Client: The target is a bacterial DUF488 domain-containing protein, with this sequence: MIRIKRLYDPAGEEDGYRILVDRLWPRGISKESARIDLWMKEIAPSADLRKWFCHDTAKWEEFTRHYTLELSEKREKLMEIKRLEREHQSVTLLYASKDTVHNQAQVLWQVLTEMAE

The starting design is a 94-residue minibinder: SKDDTEEEQLSKFGLILIEAHVRVTFQLLAAKIKDKSEKKQRKGLRKFAKSLLKYYTTKAMRRVIKRLKKKIKEPDSRRIFLLFAEEFEKEAGQ

Co-folded model of the target and the binder:
């Protein structure tokens, strides 16, 4: 089971293994108090792509195209997430953005889901 | 340019990535247009088809659309997806 949750929403036991998929550590969260099992910043969009997108929803389709191209070079990291899902039965992809629909976790989730087939 | 070749797009992993792109963007578009008239739905879906053809070949897109027709089961989403498939063929073939 792979889920998506905003980092600032309450953690729950159903979350399983919690993976942060942002490049930058989120503000206001200490590593000691965070319920983050793995910070996989390598799977996050590149700094250039994130800056170019800059939360501009008019760019969503182009962002998704560019991010899937970046993911094409990160098969080993995608397979690591699939392995963690098998080990922990559930993985939750954590993101910090306030936009619950136009964020990298949605794209990453869809790629991982298609890989199960 | 940094665009994938047709061969790369038609690879197993390439089709997975294109399918993910199409599903993520279609999902949001379909939700936005679900309550609009069919005329307005088709206009938005044709614009979406034009956008995808900037990045992906007709051959790769046809394979992805065929795969998604098998996967999209929810009746409202499926109806809109079938409209998208029609508008895609108009844009790609005409």
């Amino acid at each position: 089971m792979i889920r998506i949750k905003r980092l600032y929403d309450p953690a729950g036991e159903e979350d399983g293994y919690r993976i942060l998929v942002d490049r930058l550590w989120p503000r206001g969260i200490s590593k000691e108090s965070a319920r983050i099992d793995l910070w996989m910043k390598e799977i996050a969009p590149s700094a250039d792509l994130r800056k170019w997108f800059c939360h501009d929803t008019a760019k969503w389709e182009e962002f998704t195209r560019h991010y899937t191209l970046e993911l094409s070079e990160k098969r080993e990291k995608l397979m690591e997430i699939k392995r963690l899902e098998r080990e922990h039965q559930s993985v939750t992809l954590l993101y910090a953005s306030k936009d619950t629909v136009h964020n990298q976790a949605q794209v990453l989730w869809q790629v991982l889901t298609e890989m199960a087939e | 340019s940094k665009d994938d070749t047709e061969e790369e797009q038609l690879s197993k992993f390439g089709l997975i990535l294109i399918e993910a792109h199409v599903r993520v963007t279609f999902q949001l578009l379909a939700a936005k247009i679900k309550d609009k008239s069919e005329k307005k739905q088709r206009k938005g879906l044709r614009k979406f088809a034009k956008s995808l053809l900037k990045y992906y070949t007709t051959k790769a897109m046809r394979r992805v659309i065929k795969r998604l027709k098998k996967k999209i089961k929810e009746p409202d989403s499926r109806r809109i997806f079938l409209l998208f498939a029609e508008e895609f063929e108009k844009e790609a073939g005409q």

What does the site look like?

Consultant: It is mostly helical, with one stretch running from target W60 to L78 and another around Q110, V111, E114 and M115. The binder lays helix 2 across both, with helices 3 and 4 touching the edges. All the structures and binding changes here are computed predictions, not measurements.

Client: Suppose the first candidate swaps in D4L. Would that be an upgrade for binding?

Consultant: Yes, a large predicted upgrade. D4, in the binder's N-terminal loop, only grazes target L69, whereas leucine packs against it. A nonpolar side chain probably suits that hydrophobic neighbour better than a carboxylate does. This candidate becomes the incumbent, the best design so far and the base for further substitutions.

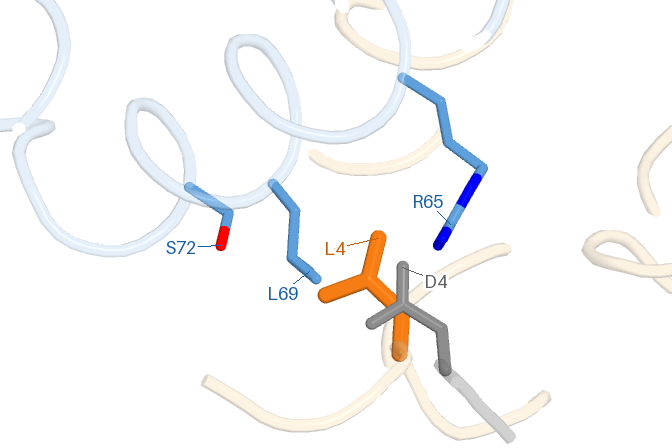
D4L is shown with the old side chain in gray, the new one in orange, and target R65, L69 and S72 in blue. In every panel, a dashed line is a polar contact in that particular model; only those that persist from model to model count as bonds in the text.

Client: I16N would impair recognition of the target. True?

Consultant: True, predicted recognition is badly impaired. I16 on binder helix 2 rests against target E114 and M115, and with asparagine no reliable binding pose emerges. A polar amide may be a poor partner for methionine and the carbon stretch of glutamate.

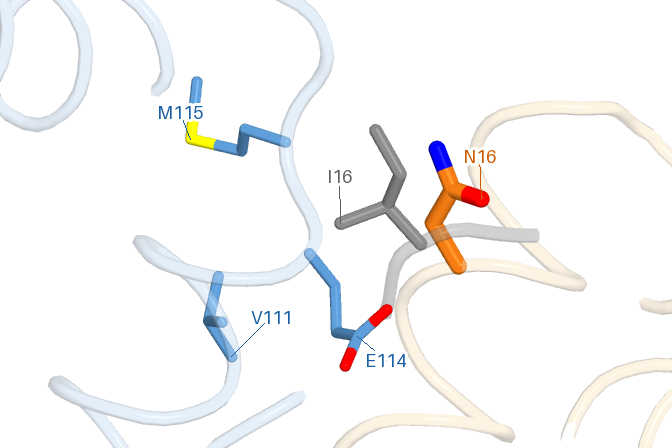
I16N is shown beside target V111, E114 and M115.

Client: How would I16E change the binder's engagement with the target?

Consultant: It greatly weakens predicted engagement. The binder's placement is again uncertain, but glutamate would trade the same nonpolar contact for a negative charge near target E114, where repulsion is plausible.

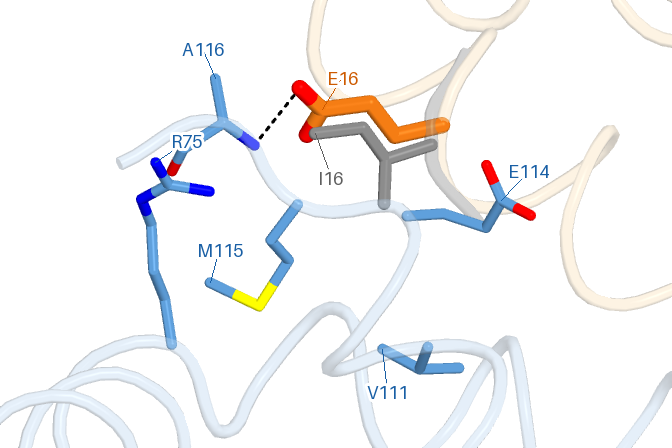
I16E appears with target R75, V111, E114, M115 and A116.

Client: Would the F13P candidate bind more weakly than the incumbent, or more strongly?

Consultant: Much more weakly, by prediction. Binder F13 sets its ring against target S72, R75 and L78, and the proline variant has no dependable pose. Proline removes that broad surface and lacks a backbone amide hydrogen, so it may also distort helix 2.

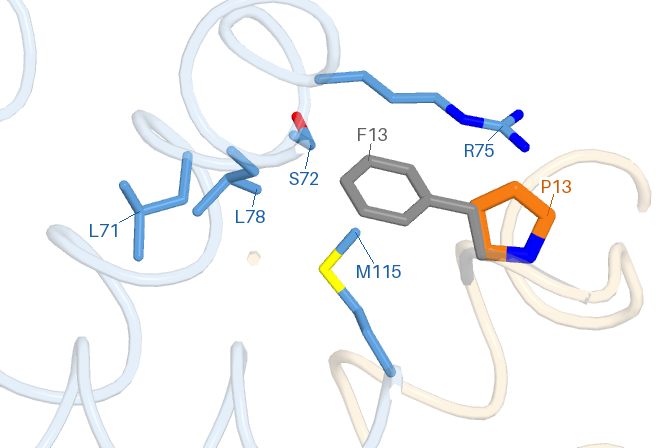
F13P is laid onto the earlier design's pose, near target S72, R75 and L78.

Client: Suppose K2T, F13K and H21D go in together. Is that an upgrade?

Consultant: No, a steep predicted downgrade, with no trustworthy pose. In the incumbent, loop residue K2 skims target L69, F13 meets the patch around target L78, and H21 on helix 2 lies against target T64 and R65. Lysine near target R75 could be unfavorable, but no one substitution can be blamed.

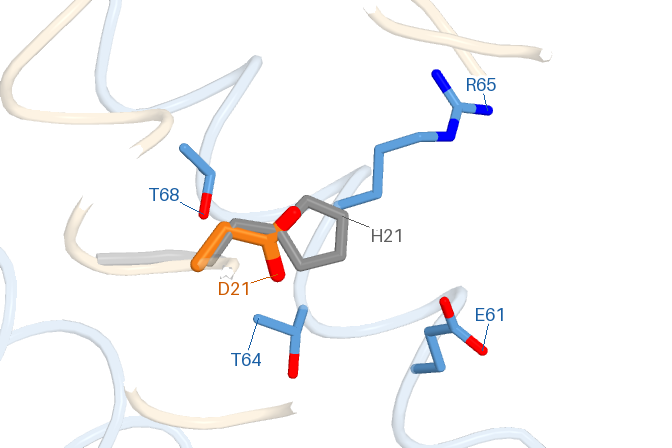
H21D is overlaid on the earlier design's pose, with target E61, T64, R65 and T68.

Client: H21L alone would impair recognition. Is that true?

Consultant: True, and the modelled loss is large. Histidine sits against target T64 and R65, while leucine leaves the binding arrangement unresolved. This polar neighbourhood may prefer a flat, polar ring to a branched hydrocarbon.

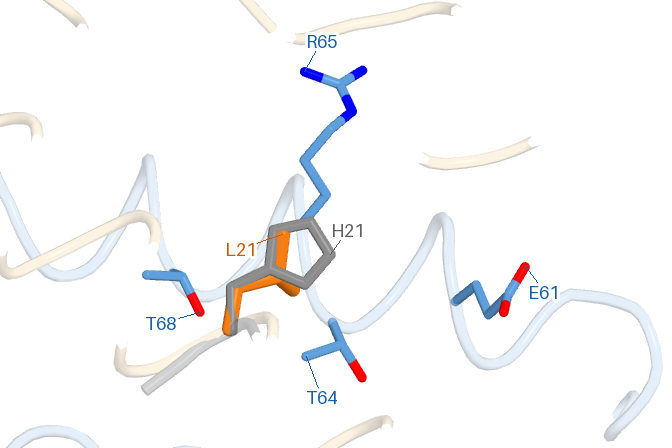
H21L is shown among target E61, T64, R65 and T68.

Client: What would F13V do to engagement?

Consultant: It is predicted to weaken it sharply, leaving no convincing pose. Valine is still hydrophobic, but it is probably too short to span target S72, R75 and L78 as phenylalanine does. Branching next to the backbone also tends to suit helices poorly.

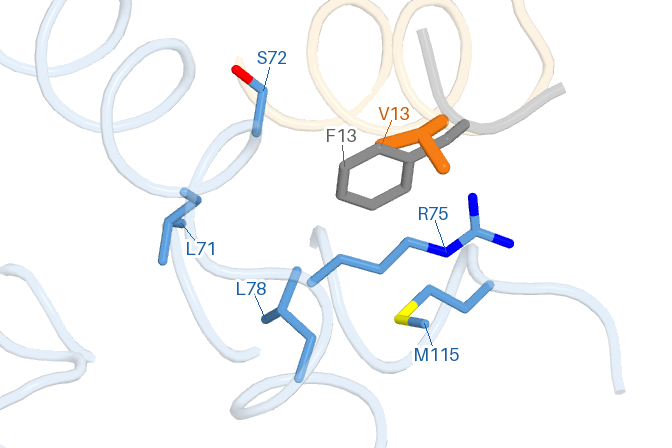
F13V appears beside target L71, S72, R75, L78 and M115.

Client: Would a candidate with I16V, F48L and Y55H bind more weakly or more strongly than the incumbent?

Consultant: Far more weakly, the predictions suggest. Binder I16 touches target E114 and M115, while F48 and Y55 on binder helix 3 lean on target E61 and R65, respectively. All three side chains shrink, which may loosen packing, but without a reliable pose the cause stays open.

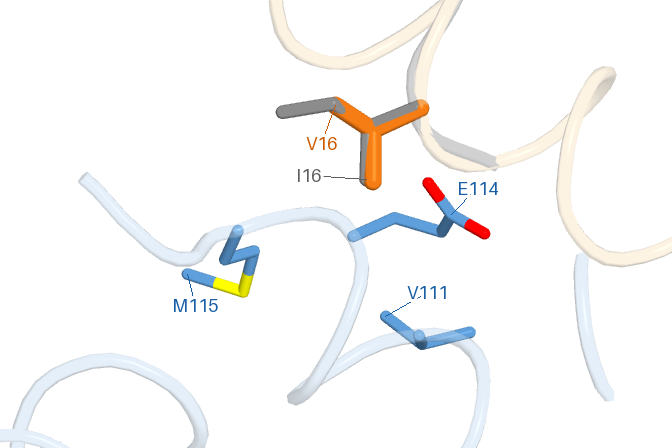
I16V is placed on the earlier design's pose, near target V111, E114 and M115.

Client: Suppose someone swaps in D3W. Would binding get an upgrade?

Consultant: No, a large computed downgrade. D3 in the binder's loop forms a salt bridge with target R65. Tryptophan gives that up and packs against target R65 and L69. The added packing apparently does not pay for the change, though the contacts alone don't say why.

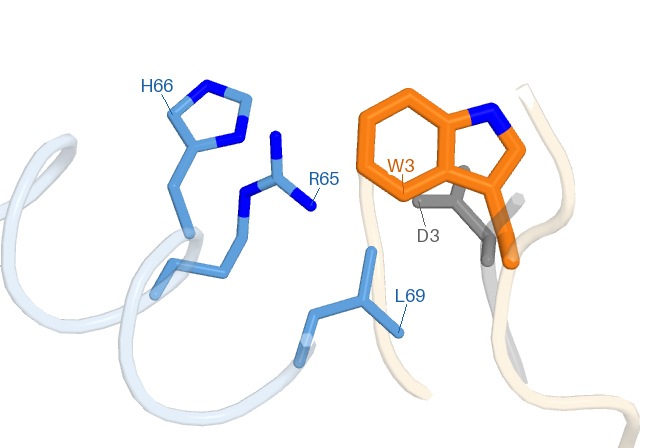
D3W is shown with target R65, H66 and L69.

Client: Combining L4T, F13I and R23H would impair recognition. True?

Consultant: True, it is predicted to suffer greatly, and the binder cannot be placed with confidence. The substitutions alter L4's contact with target L69, remove the F13 ring, and shorten R23 on helix 2, which packs against target Q110 and pairs with E114. Any of these could contribute.

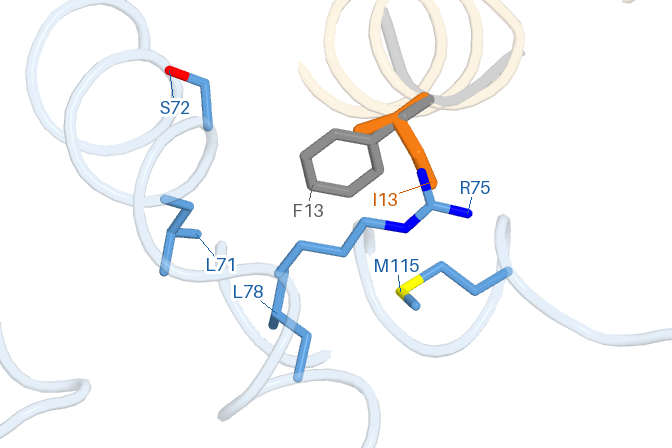
F13I is laid onto the earlier design's pose, beside target S72, R75 and L78.

Client: How would A20L, F48Y and Y56E together change engagement?

Consultant: They weaken modelled engagement severely. A20 on binder helix 2 sits close against target Q110 and V111, so leucine might not fit. However, F48Y also adds a hydroxyl to a ring touching target E61, and Y56E changes a loop residue that brushes target R65. No firm pose emerges, and their effects can't be separated.

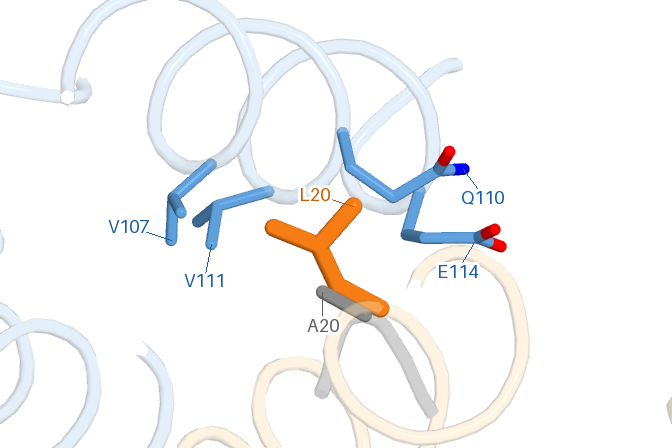
A20L is overlaid on the earlier design's pose, with target V107, Q110, V111 and E114.

Client: Would the E19R candidate bind more weakly than the incumbent, or more strongly?

Consultant: Much more strongly, by prediction. E19 on binder helix 2 presses against target E114, bringing two negative charges together. Arginine keeps the packing and forms a salt bridge, probably turning repulsion into attraction. The incumbent now carries D4L and E19R.

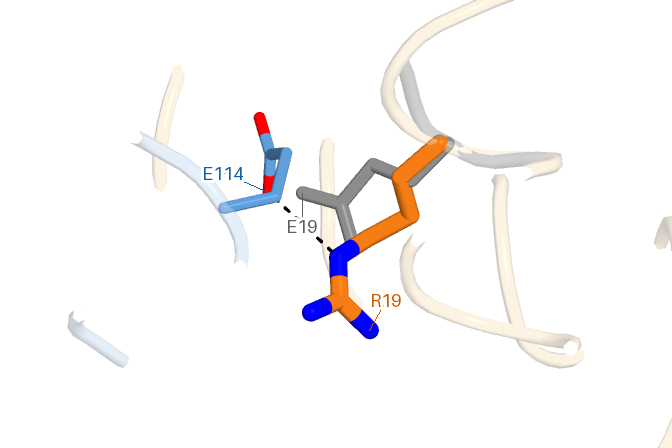
E19R is shown next to target E114.

Client: Suppose K71R goes in. Is that an upgrade?

Consultant: No, more of a wash in predicted binding. K71 on binder helix 4 already pairs with target E114 and touches E117. Arginine forms salt bridges with both, but an extra pair at the target's chain end may be worth little. The incumbent keeps lysine.

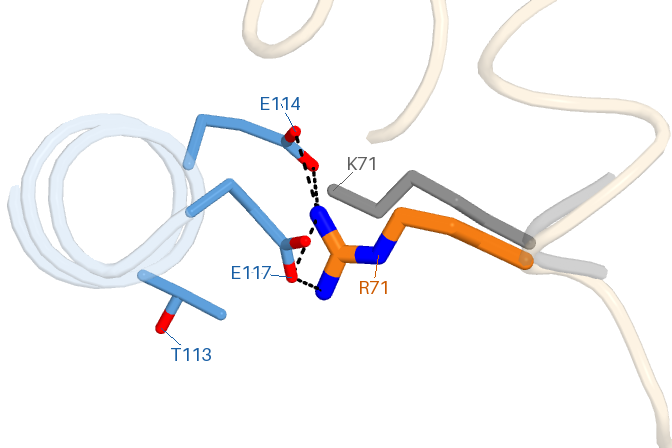
K71R appears with target T113, E114 and E117.

Client: D3W, R23H and Y55M together would impair recognition. True?

Consultant: True, computed recognition falls a long way. Binder W3 and M55 both pack against target R65, and H23 touches and hydrogen-bonds to target Q110. But the salt bridges from D3 to target R65 and from R23 to target E114 disappear, as does binder T25's contact with target T64. D3W fares badly alone on the earlier incumbent, so the others' share is unclear.

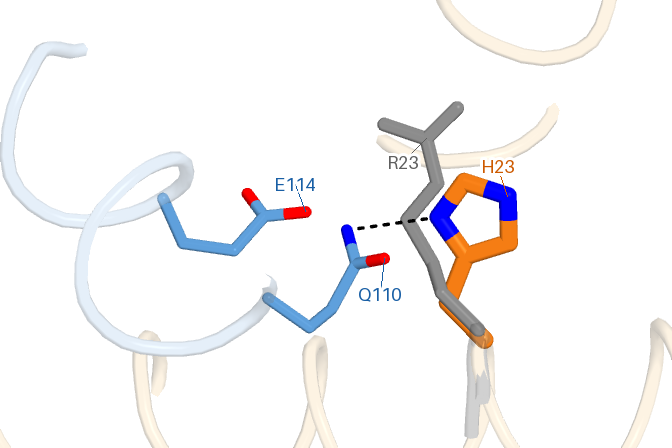
R23H is shown beside target Q110 and E114.

Client: How would L17H affect engagement?

Consultant: It is expected to weaken it greatly. L17 on binder helix 2 lies against target S72 and V111. Histidine keeps those contacts, also touches target T68 and L71, and hydrogen-bonds to the T68 backbone, while binder R19 gains a hydrogen bond to the backbone of target E114. These gains don't explain the loss; perhaps burying a polar ring costs more than they return.

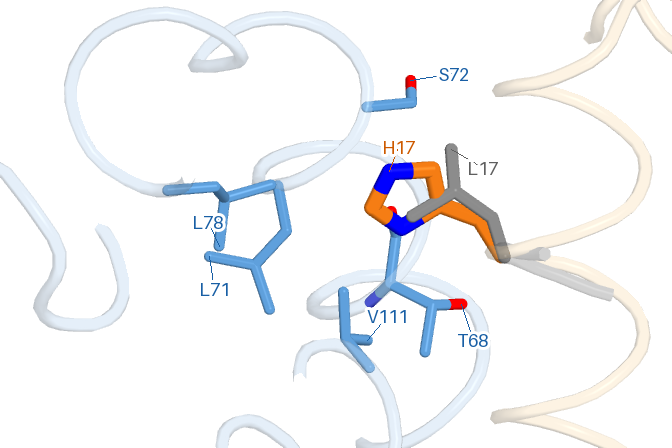
L17H appears among target T68, L71, S72, L78 and V111.

Client: Would the D3Q candidate bind more weakly or more strongly than the incumbent?

Consultant: Probably neither; predicted binding is roughly equal, so D3 stays. Glutamine loses the salt bridge to target R65 and only brushes L69, while binder K2 gains a bridge to target E73, which may compensate. The D3 bridge thus looks dispensable, and tryptophan's trouble may involve its bulk or hydrophobicity.

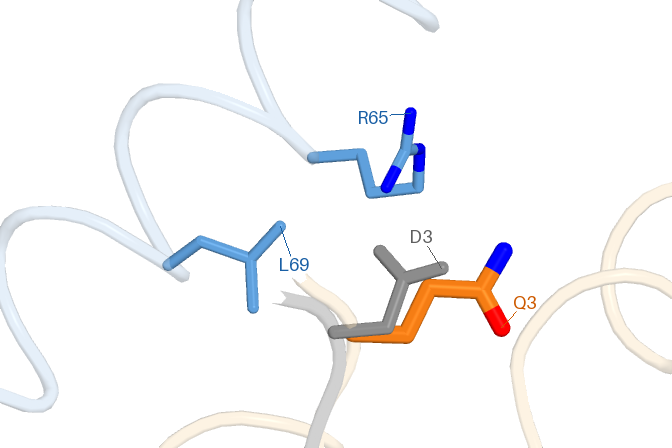
D3Q is shown with target R65 and L69.

Client: Suppose someone swaps in K12E, I16A and L28S. Would that be an upgrade?

Consultant: Yes, a predicted upgrade, and all three helix 2 substitutions are kept. K12 has no steady target contact, and E12 only grazes target A116. A16 retains isoleucine's contacts with target E114 and M115. L28 packs against target W60 and V101, whereas S28 hydrogen-bonds to target E61.

Elsewhere, binder S1 reaches target L69, F13 reaches target M115, and R19 hydrogen-bonds to the backbone of target E114, while H21 loses touch with target T64. Small, helix-friendly alanine may let the helix settle differently, but the credit belongs to the combination.

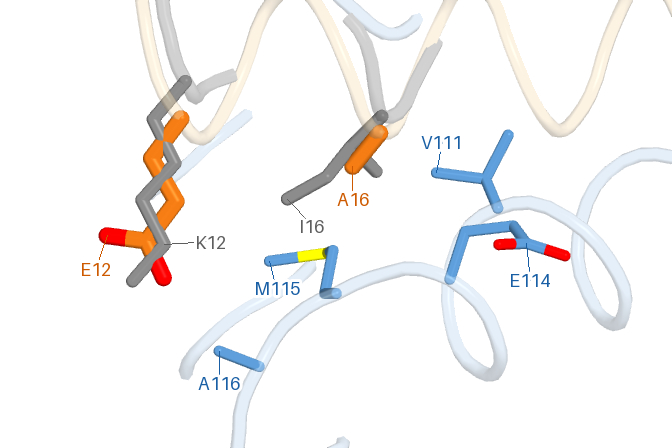
I16A and K12E are shown near target V111, E114, M115 and A116.

Client: Which design ranks best overall?

Consultant: That candidate, carrying D4L, K12E, I16A, E19R and L28S. It is predicted to bind far better than the start, and its interface is modelled with confidence. Its sequence is: SKDLTEEEQLSEFGLALIRAHVRVTFQSLAAKIKDKSEKKQRKGLRKFAKSLLKYYTTKAMRRVIKRLKKKIKEPDSRRIFLLFAEEFEKEAGQ

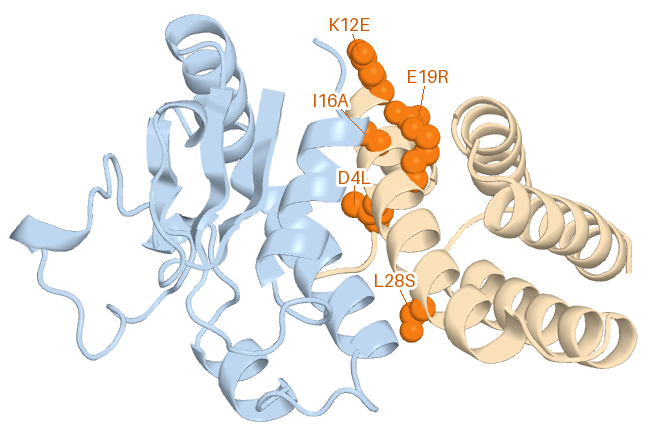
The final complex shows the target in pale blue and the binder in pale orange, with side chains that differ from the start as orange spheres.

Client: So what does this target want from a binder?

Consultant: The predictions favor a helix with a closely fitted nonpolar face: a large aromatic at 13 against target S72, R75, L78 and M115, and leucine at 17 against target V111. Binder A20 and V24 continue that face, though neither is varied alone. Position 16 accommodates isoleucine, or alanine alongside E12 and S28, and position 21 prefers histidine to leucine.

Around that face, they favor complementary charge, above all arginine at 19, which joins binder R23 and K71 around target E114. In the best design, target E61 takes a hydrogen bond from binder S28 and a salt bridge from K32, and target R65 meets binder D3 and Y55. Leucine is favored over aspartate at 4, although binder S1 ultimately supplies the contact with target L69.

They argue against acid facing target E114, asparagine or glutamate at 16, proline or valine at 13, histidine at 17 and tryptophan at 3. Extra contacts alone do not ensure better predicted binding; the side chain's size and polarity also need to suit its surroundings.